A binder for this site had to cover greasy side chains while accommodating the charges scattered among them, across both helices and loops. The target was a C4-type zinc ribbon domain-containing protein from unclassified bacteria, possibly just one domain of it.

Target sequence: MKNNQIELLILLQDILLMLKEAEEEEKQMGFKVEAREKLEKVRDDLAITIKPPLLGTFKRLCGKHRRSVVPVRNETCLGCFAKLPTSYVTRTRDDDSIFTCEQCGRILYWID

Starting nanobody (VHH): QVQLVESGGGLVQAGGSLRLSCGASGTIFSIAMMGWYRQASGKQRELVASILGNGILIYADSVKGRFTISRDNAKNTVYLQMNSLKPEDTAVYYCKARIHTLTEMVSYWGQGTQVTVSS

Here is the predicted structure of the unmutated complex.
């Protein structure tokens, strides 16, 4: 899904994790990693491209979880490892559908 | 485990060109970022160029217009084309990648490849 809102959200999550890693590297090494400011600009530019309700849900989840958008494998949420309802298997997973885990609330994407 | 292997370094005269390669091997679900950093003797490691999973490119100001980063997704390989090389480009160049393994994202560094630009 090249213009899928979920794909943009996964990328935003990756950038947030990279920024957290850069912060930890700076503390351990004692010097600033130059890329951090450029990543912050990319984060901000990317956030504008995500529909506000989805971004709001994502931000709320990030207050609770390190990873808020997680893959599904074998009917299982890979964030909390709960099994998903079988009704999720039969639903169309198009660009407009947003699925969340009933157990942990994380936003889901399928990797098959 | 994931390994990053750099190649393509060496000695080149000022104004010359080199192409660096970095291949990632091992258990890889997807790659969030691949990029190049460099460290000159006595200086801090700095970003040279990186490419994000969606294709966004980031360049250090000092190399913009002279260096080009590209990626072959089928081979999990990133390239750095370095043109118009200057003596101040002399450094050990390190490949870095952030890689998804389904349940986590982990950063890996290569061992480094020396680039020496003579005047």
């Amino acid at each position: 899904m090249k213009n899928n809102q979920i794909e943009l959200l996964i990328l935003l999550q990756d950038i947030l994790l990279m920024l957290k890693e850069a912060e930890e590297e700076e503390k351990q090494m004692g010097f600033k990693v130059e890329a951090r400011e450029k990543l912050e600009k990319v984060r901000d530019d990317l956030a504008i491209t995500i529909k506000p309700p989805l971004l709001g849900t994502f931000k709320r989840l990030c207050g609770k979880h390190r990873r808020s958008v997680v893959p599904v494998r074998n009917e299982t949420c890979l964030g909390c490892f709960a099994k998903l309802p079988t009704s999720y298997v039969t639903r169309t997973r198009d660009d407009d559908s947003i699925f969340t885990c009933e157990q942990c609330g994380r936003i889901l994407y399928w990797i098959d | 485990q994931v390994q990053l292997v750099e190649s393509g370094g060496g000695l080149v005269q000022a104004g010359g060109s080199l192409r660096l390669s970095c291949g990632a091997s091992g258990t890889i679900f997807s790659i969030a970022m691949m990029g190049w950093y460099r460290q000159a003797s006595g200086k801090q490691r700095e970003l040279v160029a990186s490419i994000l999973g969606n294709g966004i490119l980031i360049y250090a100001d000092s190399v913009k217009g002279r260096f080009t980063i590209s990626r072959d997704n089928a081979k999990n390989t990133v390239y750095l084309q370095m043109n118009s090389l200057k003596p101040e480009d002399t450094a050990v160049y390190y490949c870095k990648a952030r890689i998804h393994t389904l349940t986590e994202m982990v950063s890996y560094w290569g061992q480094g490849t020396q680039v020496t630009v003579s005047s």

Numbering runs sequentially along each chain, not by an antibody scheme. All structures and outcomes here were model predictions, and none was checked by experiment. Each mutant was built on the current lead, the best design up to that point, and compared with it. Edited residues always belong to the binder.

## Mutant 1: Met33

The first edit put leucine in place of Met33, a CDR1 residue resting on the target's helical Met18. Predicted affinity diminished, and the starting design remained the current lead. Leucine still reached Met18, but its branched side chain may have fitted less well than flexible methionine. Elsewhere, the binder's Ile58 gained contact with target Val42, while its Asp61 came near the like-charged target Glu34.

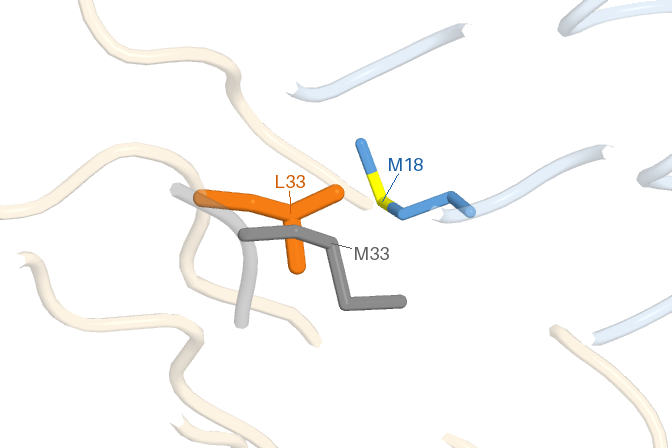
Leucine in place of Met33 beside target Met18, with the old side chain gray, the new one orange and target residues blue. The close-ups each come from a single predicted structure, whose polar contacts are dashed; only those that persist from model to model count as bonds in the text.

## Mutant 2: Met33

Next came tyrosine in place of Met33, again facing target Met18. Against the current lead, this mutant lost heavily on predicted affinity. It could not be placed reliably on the target, perhaps because a rigid ring did not fit where a slender chain had lain.

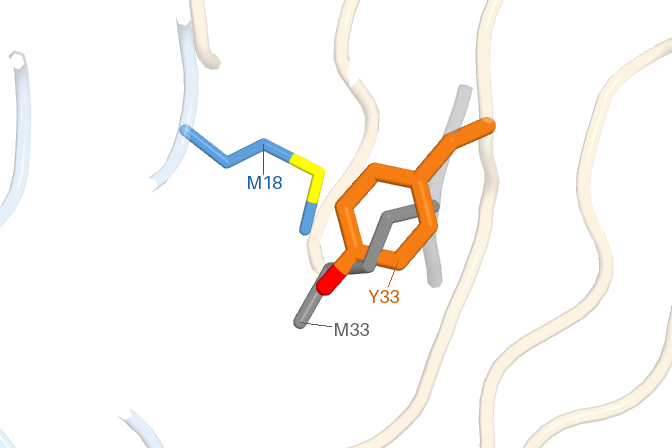
Tyrosine in place of Met33, with target Met18.

## Mutant 3: Ser107

This mutant had tyrosine in place of Ser107, which hydrogen-bonded from CDR3 to target Glu21. If tested, it would be expected to finish far behind the current lead. No dependable binding mode emerged. Tyrosine kept a hydroxyl, but probably held it too far out to stand in for serine's.

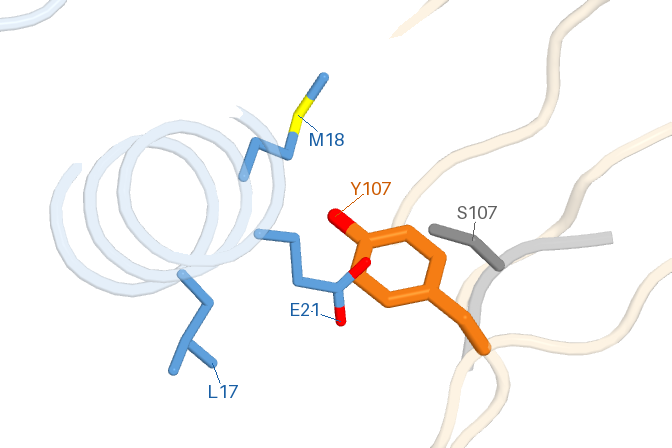
Tyrosine in place of Ser107, with target Leu17, Met18 and Glu21.

## Mutant 4: Ile58

The edit was asparagine in place of Ile58, a CDR2 residue lying against target Lys38 and Leu39. Computed affinity stood far below the current lead's, and the complex became uncertain. A polar amide was probably a poor partner for leucine and the hydrocarbon stem of lysine.

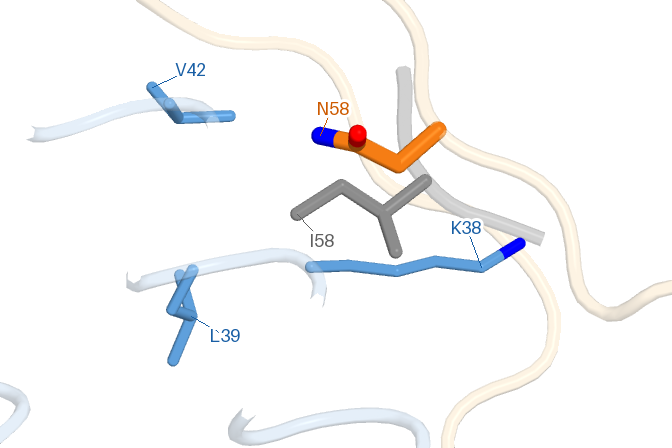
Asparagine in place of Ile58, with target Lys38, Leu39 and Val42.

## Mutant 5: Met33

Here tryptophan in place of Met33 altered the contact with target Met18. In silico, affinity declined sharply, with no trustworthy arrangement of the two proteins. Taken with leucine and tyrosine, this suggested that the position needed a particular shape as well as hydrophobicity.

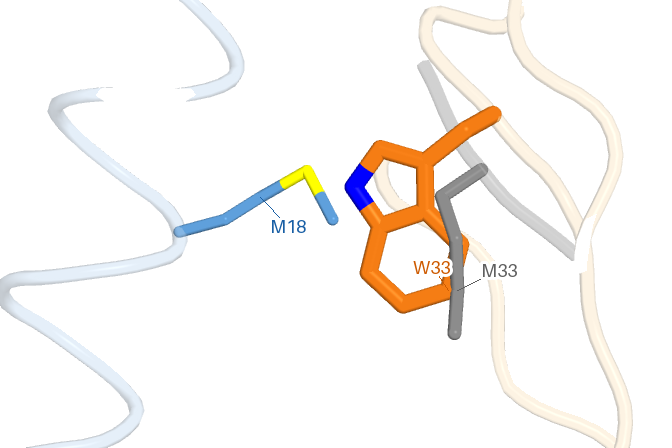
Tryptophan in place of Met33, with target Met18.

## Mutant 6: Arg98 and Leu102

Two CDR3 edits came together: serine in place of Arg98 and phenylalanine in place of Leu102. Arg98 had touched target Met18 and formed a salt bridge with Glu21; Leu102 had lain against target Arg73, with a backbone hydrogen bond to Arg67. Modelled binding showed a large loss relative to the current lead, and no reliable pose. Serine may have uncovered Met18, or phenylalanine crowded the target's loop, but the effects could not be separated.

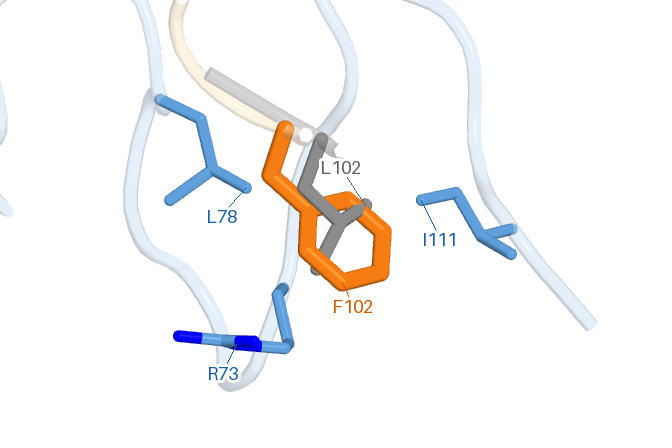
Phenylalanine in place of Leu102, with target Arg73, Leu78 and Ile111.

## Mutant 7: His100

This edit put glutamine in place of His100, CDR3's hydrogen-bond partner for target Asp14. Predicted affinity was greatly diminished, and the binder's placement was left in doubt. Glutamine can also donate hydrogen bonds, so its reach or flexibility may have been the difficulty.

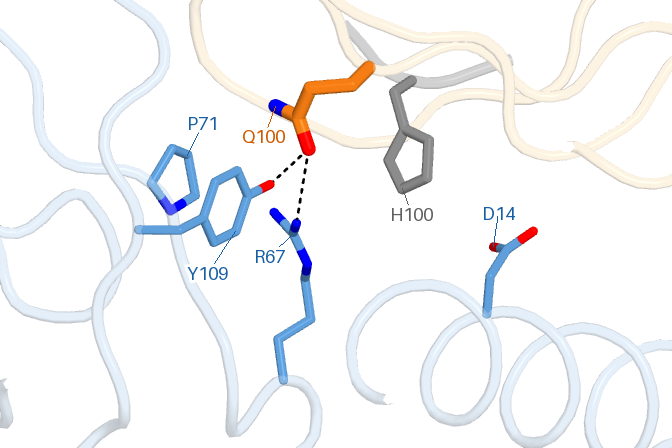
Glutamine in place of His100, with target Asp14, Arg67, Pro71 and Tyr109.

## Mutant 8: Ile58 and Ser107

This mutant combined phenylalanine in place of Ile58 with phenylalanine in place of Ser107. The old residues had met target Lys38 and Leu39, and target Glu21, respectively. Against the current lead, it lost badly on computed affinity and had no convincing pose. The earlier tyrosine result made a ring at 107 suspect, so phenylalanine at 58 could not be judged separately.

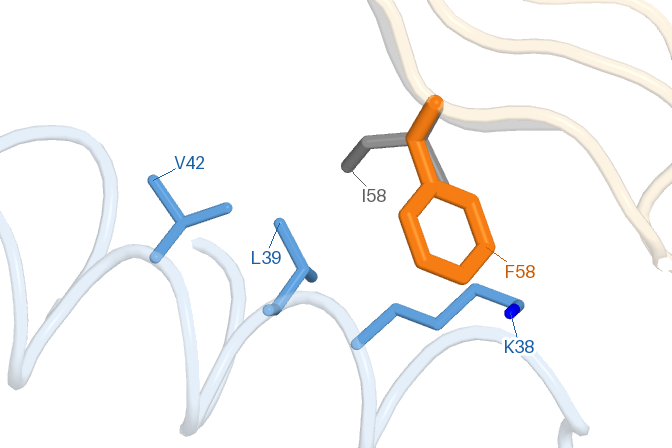
Phenylalanine in place of Ile58, laid onto the earlier design's pose, with target Lys38, Leu39 and Val42.

## Mutant 9: Lys96

The edit was arginine in place of Lys96, which formed salt bridges from CDR3 to target Glu21 and Glu25. In a test, this mutant would be expected to trail the current lead widely. Its binding mode was unresolved. Since the charge was conserved, arginine's broad, flat tip probably suited these glutamates less than lysine's compact amine.

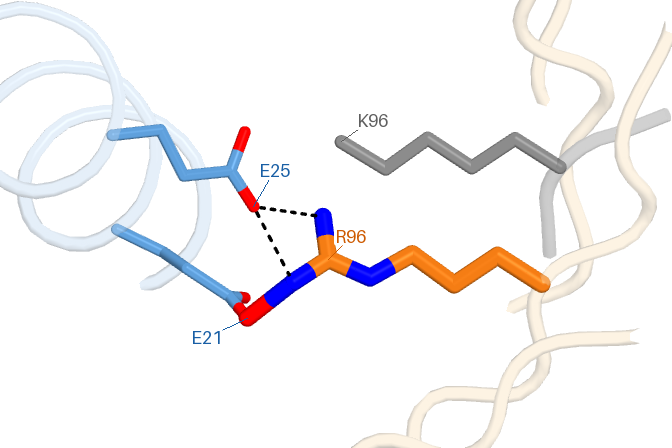
Arginine in place of Lys96, with target Glu21 and Glu25.

## Mutant 10: Ile58

Next was glutamate in place of Ile58, opposite target Lys38 and Leu39. Predicted affinity stood far below the current lead's, with no credible complex. Although glutamate could in principle pair with lysine, this result and the asparagine one suggested that the patch needed nonpolar cover.

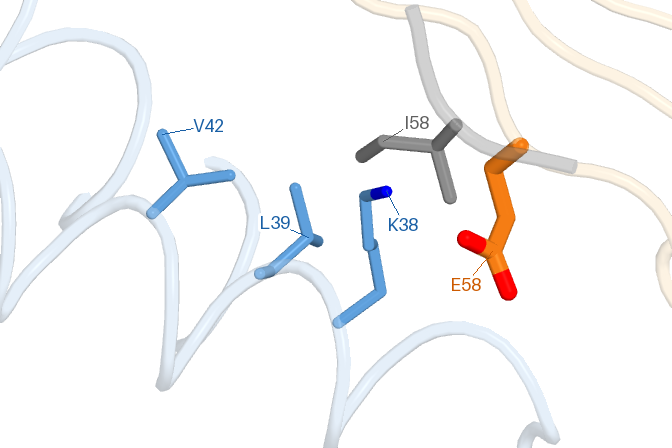
Glutamate in place of Ile58, with target Lys38, Leu39 and Val42.

## Mutant 11: Glu104

This mutant carried aspartate in place of Glu104, a CDR3 residue that only grazed target Arg67. In silico, affinity improved, and it became the current lead. Aspartate formed a salt bridge with target Arg66. The shorter side chain apparently put the same charge in a more useful spot.

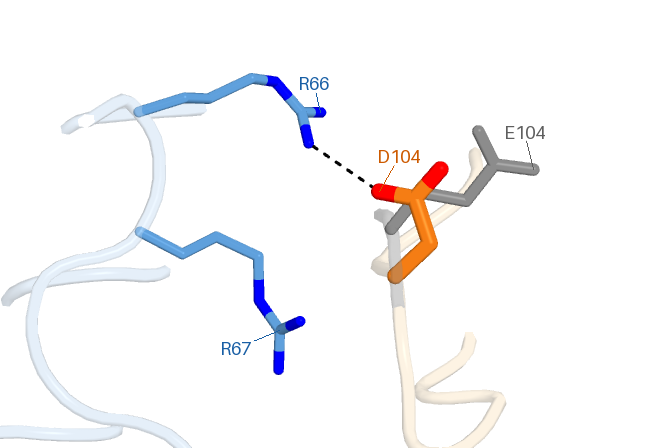
Aspartate in place of Glu104, with target Arg66 and Arg67.

## Mutant 12: Phe29

With Asp104 kept, the next edit put tyrosine in place of Phe29, which leaned from CDR1 on target Ile111. Modelled binding showed a gain over the current lead, so tyrosine was carried forward too. The ring still met Ile111, and that contact did not explain the gain. Farther away, the binder's Tyr37 took up contact with target Phe31, its Gln44 moved from Phe31 to pack against Gly30 and hydrogen-bond to that backbone, and its Ile58 left target Leu39.

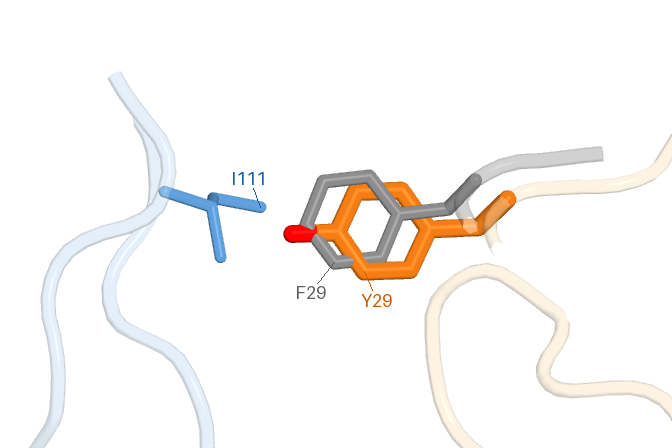
Tyrosine in place of Phe29, with target Ile111.

## Mutant 13: Leu52

The edit was isoleucine in place of Leu52, a CDR2 residue then touching target Leu11, Ile15 and Met18. Predicted affinity was roughly retained, and the current lead stayed. Isoleucine kept Ile15 and Met18 but not Leu11, suggesting that either isomer could cover this patch. The distant contact changes seen with Tyr29 reversed, which cast doubt on their importance.

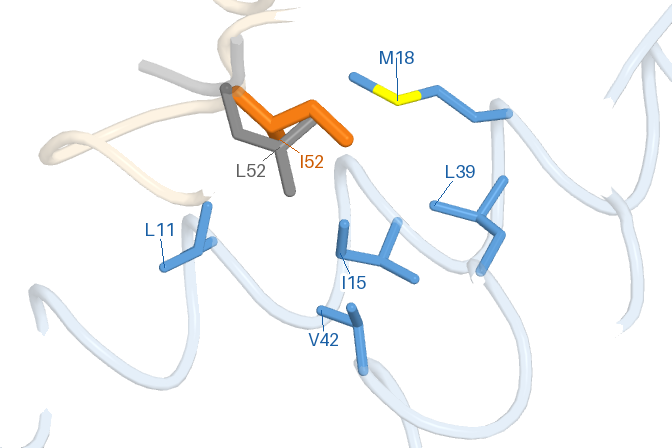
Isoleucine in place of Leu52, with target Leu11, Ile15, Met18, Leu39 and Val42.

## Mutant 14: Asp104

This edit put glutamine in place of Asp104, the partner of target Arg66. Against the current lead, the mutant lost on computed affinity and was set aside. The salt bridge vanished, glutamine merely brushed target Arg67, and the binder's Ile58 left target Val42. Alongside glutamate, this pointed to a preference for a side chain both short and acidic.

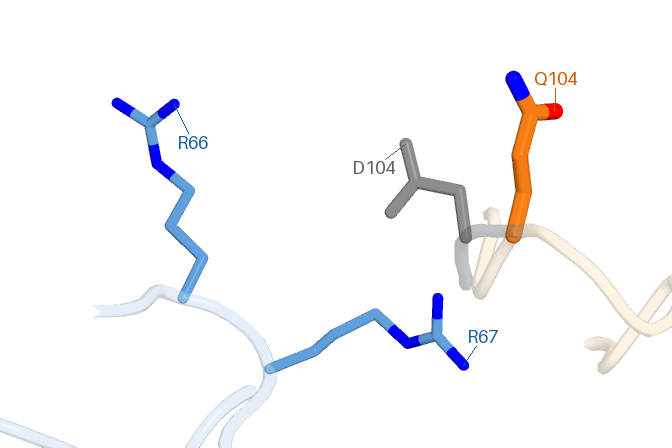
Glutamine in place of Asp104, with target Arg66 and Arg67.

## Mutant 15: Leu52 and Arg98

Isoleucine in place of Leu52 was paired with isoleucine in place of Arg98. Leu52 had covered target Leu11, Ile15 and Met18. Arg98 had touched Met18 and paired with Glu21, but also sat near the target's positive Arg66. If tested, the mutant would be expected to come out ahead of the current lead, and both edits were kept.

Ile52 met Ile15 and Met18, while Ile98 stayed on Met18. Since Ile52 alone had made little difference, the gain probably came from Ile98, alone or through the pairing. Relieving repulsion while still covering Met18, which serine could hardly do, may have outweighed the lost salt bridge. The binder's Ile56 and His100 gained packing on target Leu11 and Asp14, respectively, while its Tyr29, Ala32 and Asn54 lost theirs.

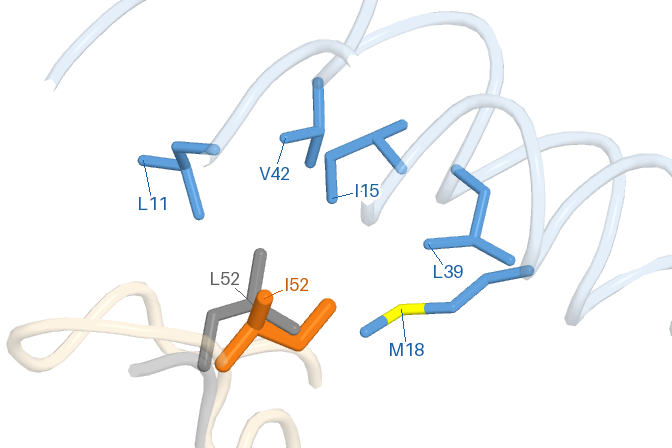
Isoleucine in place of Leu52, with target Leu11, Ile15, Met18, Leu39 and Val42.

## Mutant 16: Ala32 and Ser107

The edits were leucine in place of Ala32 and glycine in place of Ser107. CDR1's Ala32 had scarcely reached target Asp14 and Met18, and Ser107 had hydrogen-bonded to target Glu21. Predicted affinity stood below that of the current lead, which was kept. Leucine packed against Asp14 and Met18, but glycine made no lasting contact, and the binder's His100 and Thr103 lost packing on target Asp14 and Phe81. Either crowding or the missing hydrogen bond could have been responsible.

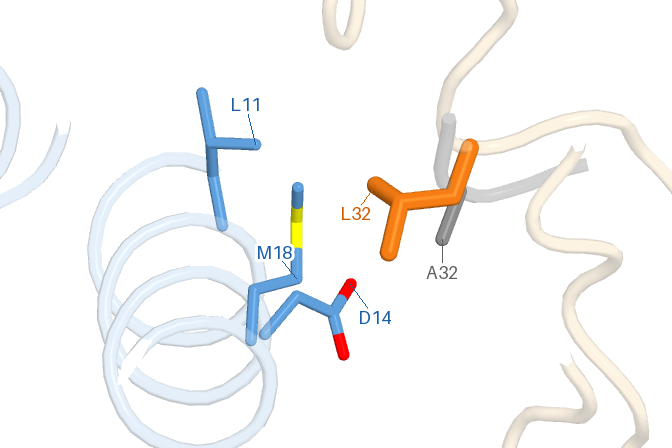
Leucine in place of Ala32, with target Leu11, Asp14 and Met18.

## Mutant 17: His100

This mutant had asparagine in place of His100, which both hydrogen-bonded to target Asp14 and rested against it. In silico, affinity was on par with the current lead, and histidine stayed. Asparagine kept the hydrogen bond without the packing, and the binder's Ile56 left target Leu11. Its nitrogen can mimic histidine's nearer ring nitrogen, which may explain why it fared better than the longer glutamine had in an earlier design.

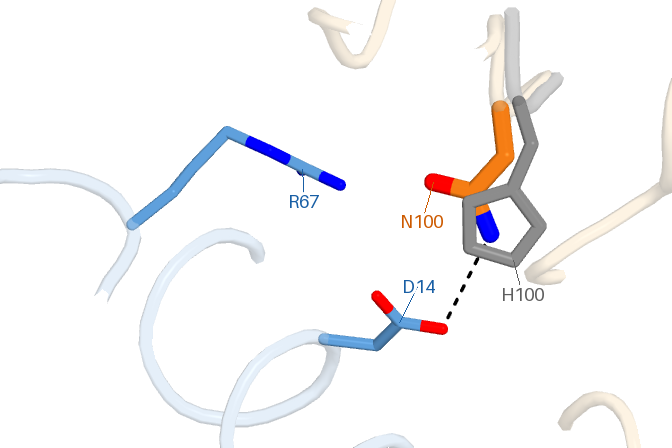
Asparagine in place of His100, with target Asp14 and Arg67.

## Mutant 18: Tyr29

The edit was leucine in place of Tyr29, by then only skimming target Ile111. Modelled binding showed approximate parity with the current lead, so tyrosine remained. Leucine made no consistent contact with the target. Whatever tyrosine had offered earlier, this position seemed to matter little once Ile52 and Ile98 were present.

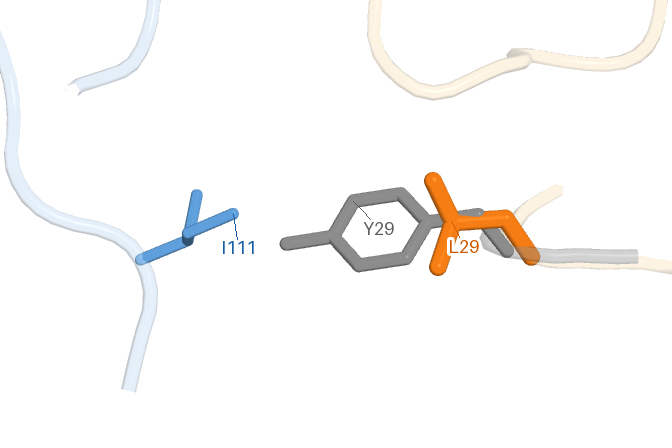
Leucine in place of Tyr29, with target Ile111.

## The best design

Mutant 15 was the best overall, carrying Tyr29, Ile52, Ile98 and Asp104. Its predicted affinity was far better than the starting design's, and its interface was modelled with confidence.

Final sequence: QVQLVESGGGLVQAGGSLRLSCGASGTIYSIAMMGWYRQASGKQRELVASIIGNGILIYADSVKGRFTISRDNAKNTVYLQMNSLKPEDTAVYYCKAIIHTLTDMVSYWGQGTQVTVSS

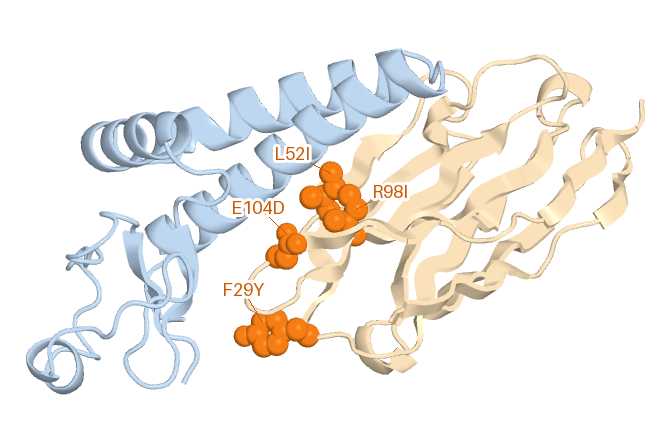
The final complex, with the target pale blue, the binder pale orange and side chains that differ from the start as orange spheres.

## What this target wants from a binder

The predictions favored close-fitting nonpolar cover for the target's helices. Around target Met18, that meant methionine at binder position 33, leucine or isoleucine at 52, and isoleucine at 98, the last seen only alongside Ile52. The binder's Ile56 and Ile58 extended this cover to target Leu11, Lys38 and Val42.

Among polar contacts, they favored lysine at 96 for target Glu21 and Glu25, serine at 107 for Glu21, histidine or asparagine at 100 for Asp14, and aspartate at 104 for Arg66. The modelled interface also included the binder's Thr103 on target Arg67 and Phe81, its Met105 on Asp14 and Leu17, and its framework against the Gly30 to Lys32 loop, though these binder residues were never varied.

The predictions argued against aromatic rings at 33 or 107, polar or acidic residues at 58, and probably a positive charge at 98. They also disfavored some apparently conservative swaps, namely leucine at 33, arginine at 96 and glutamine at 100, suggesting that length and shape mattered here as much as chemical class.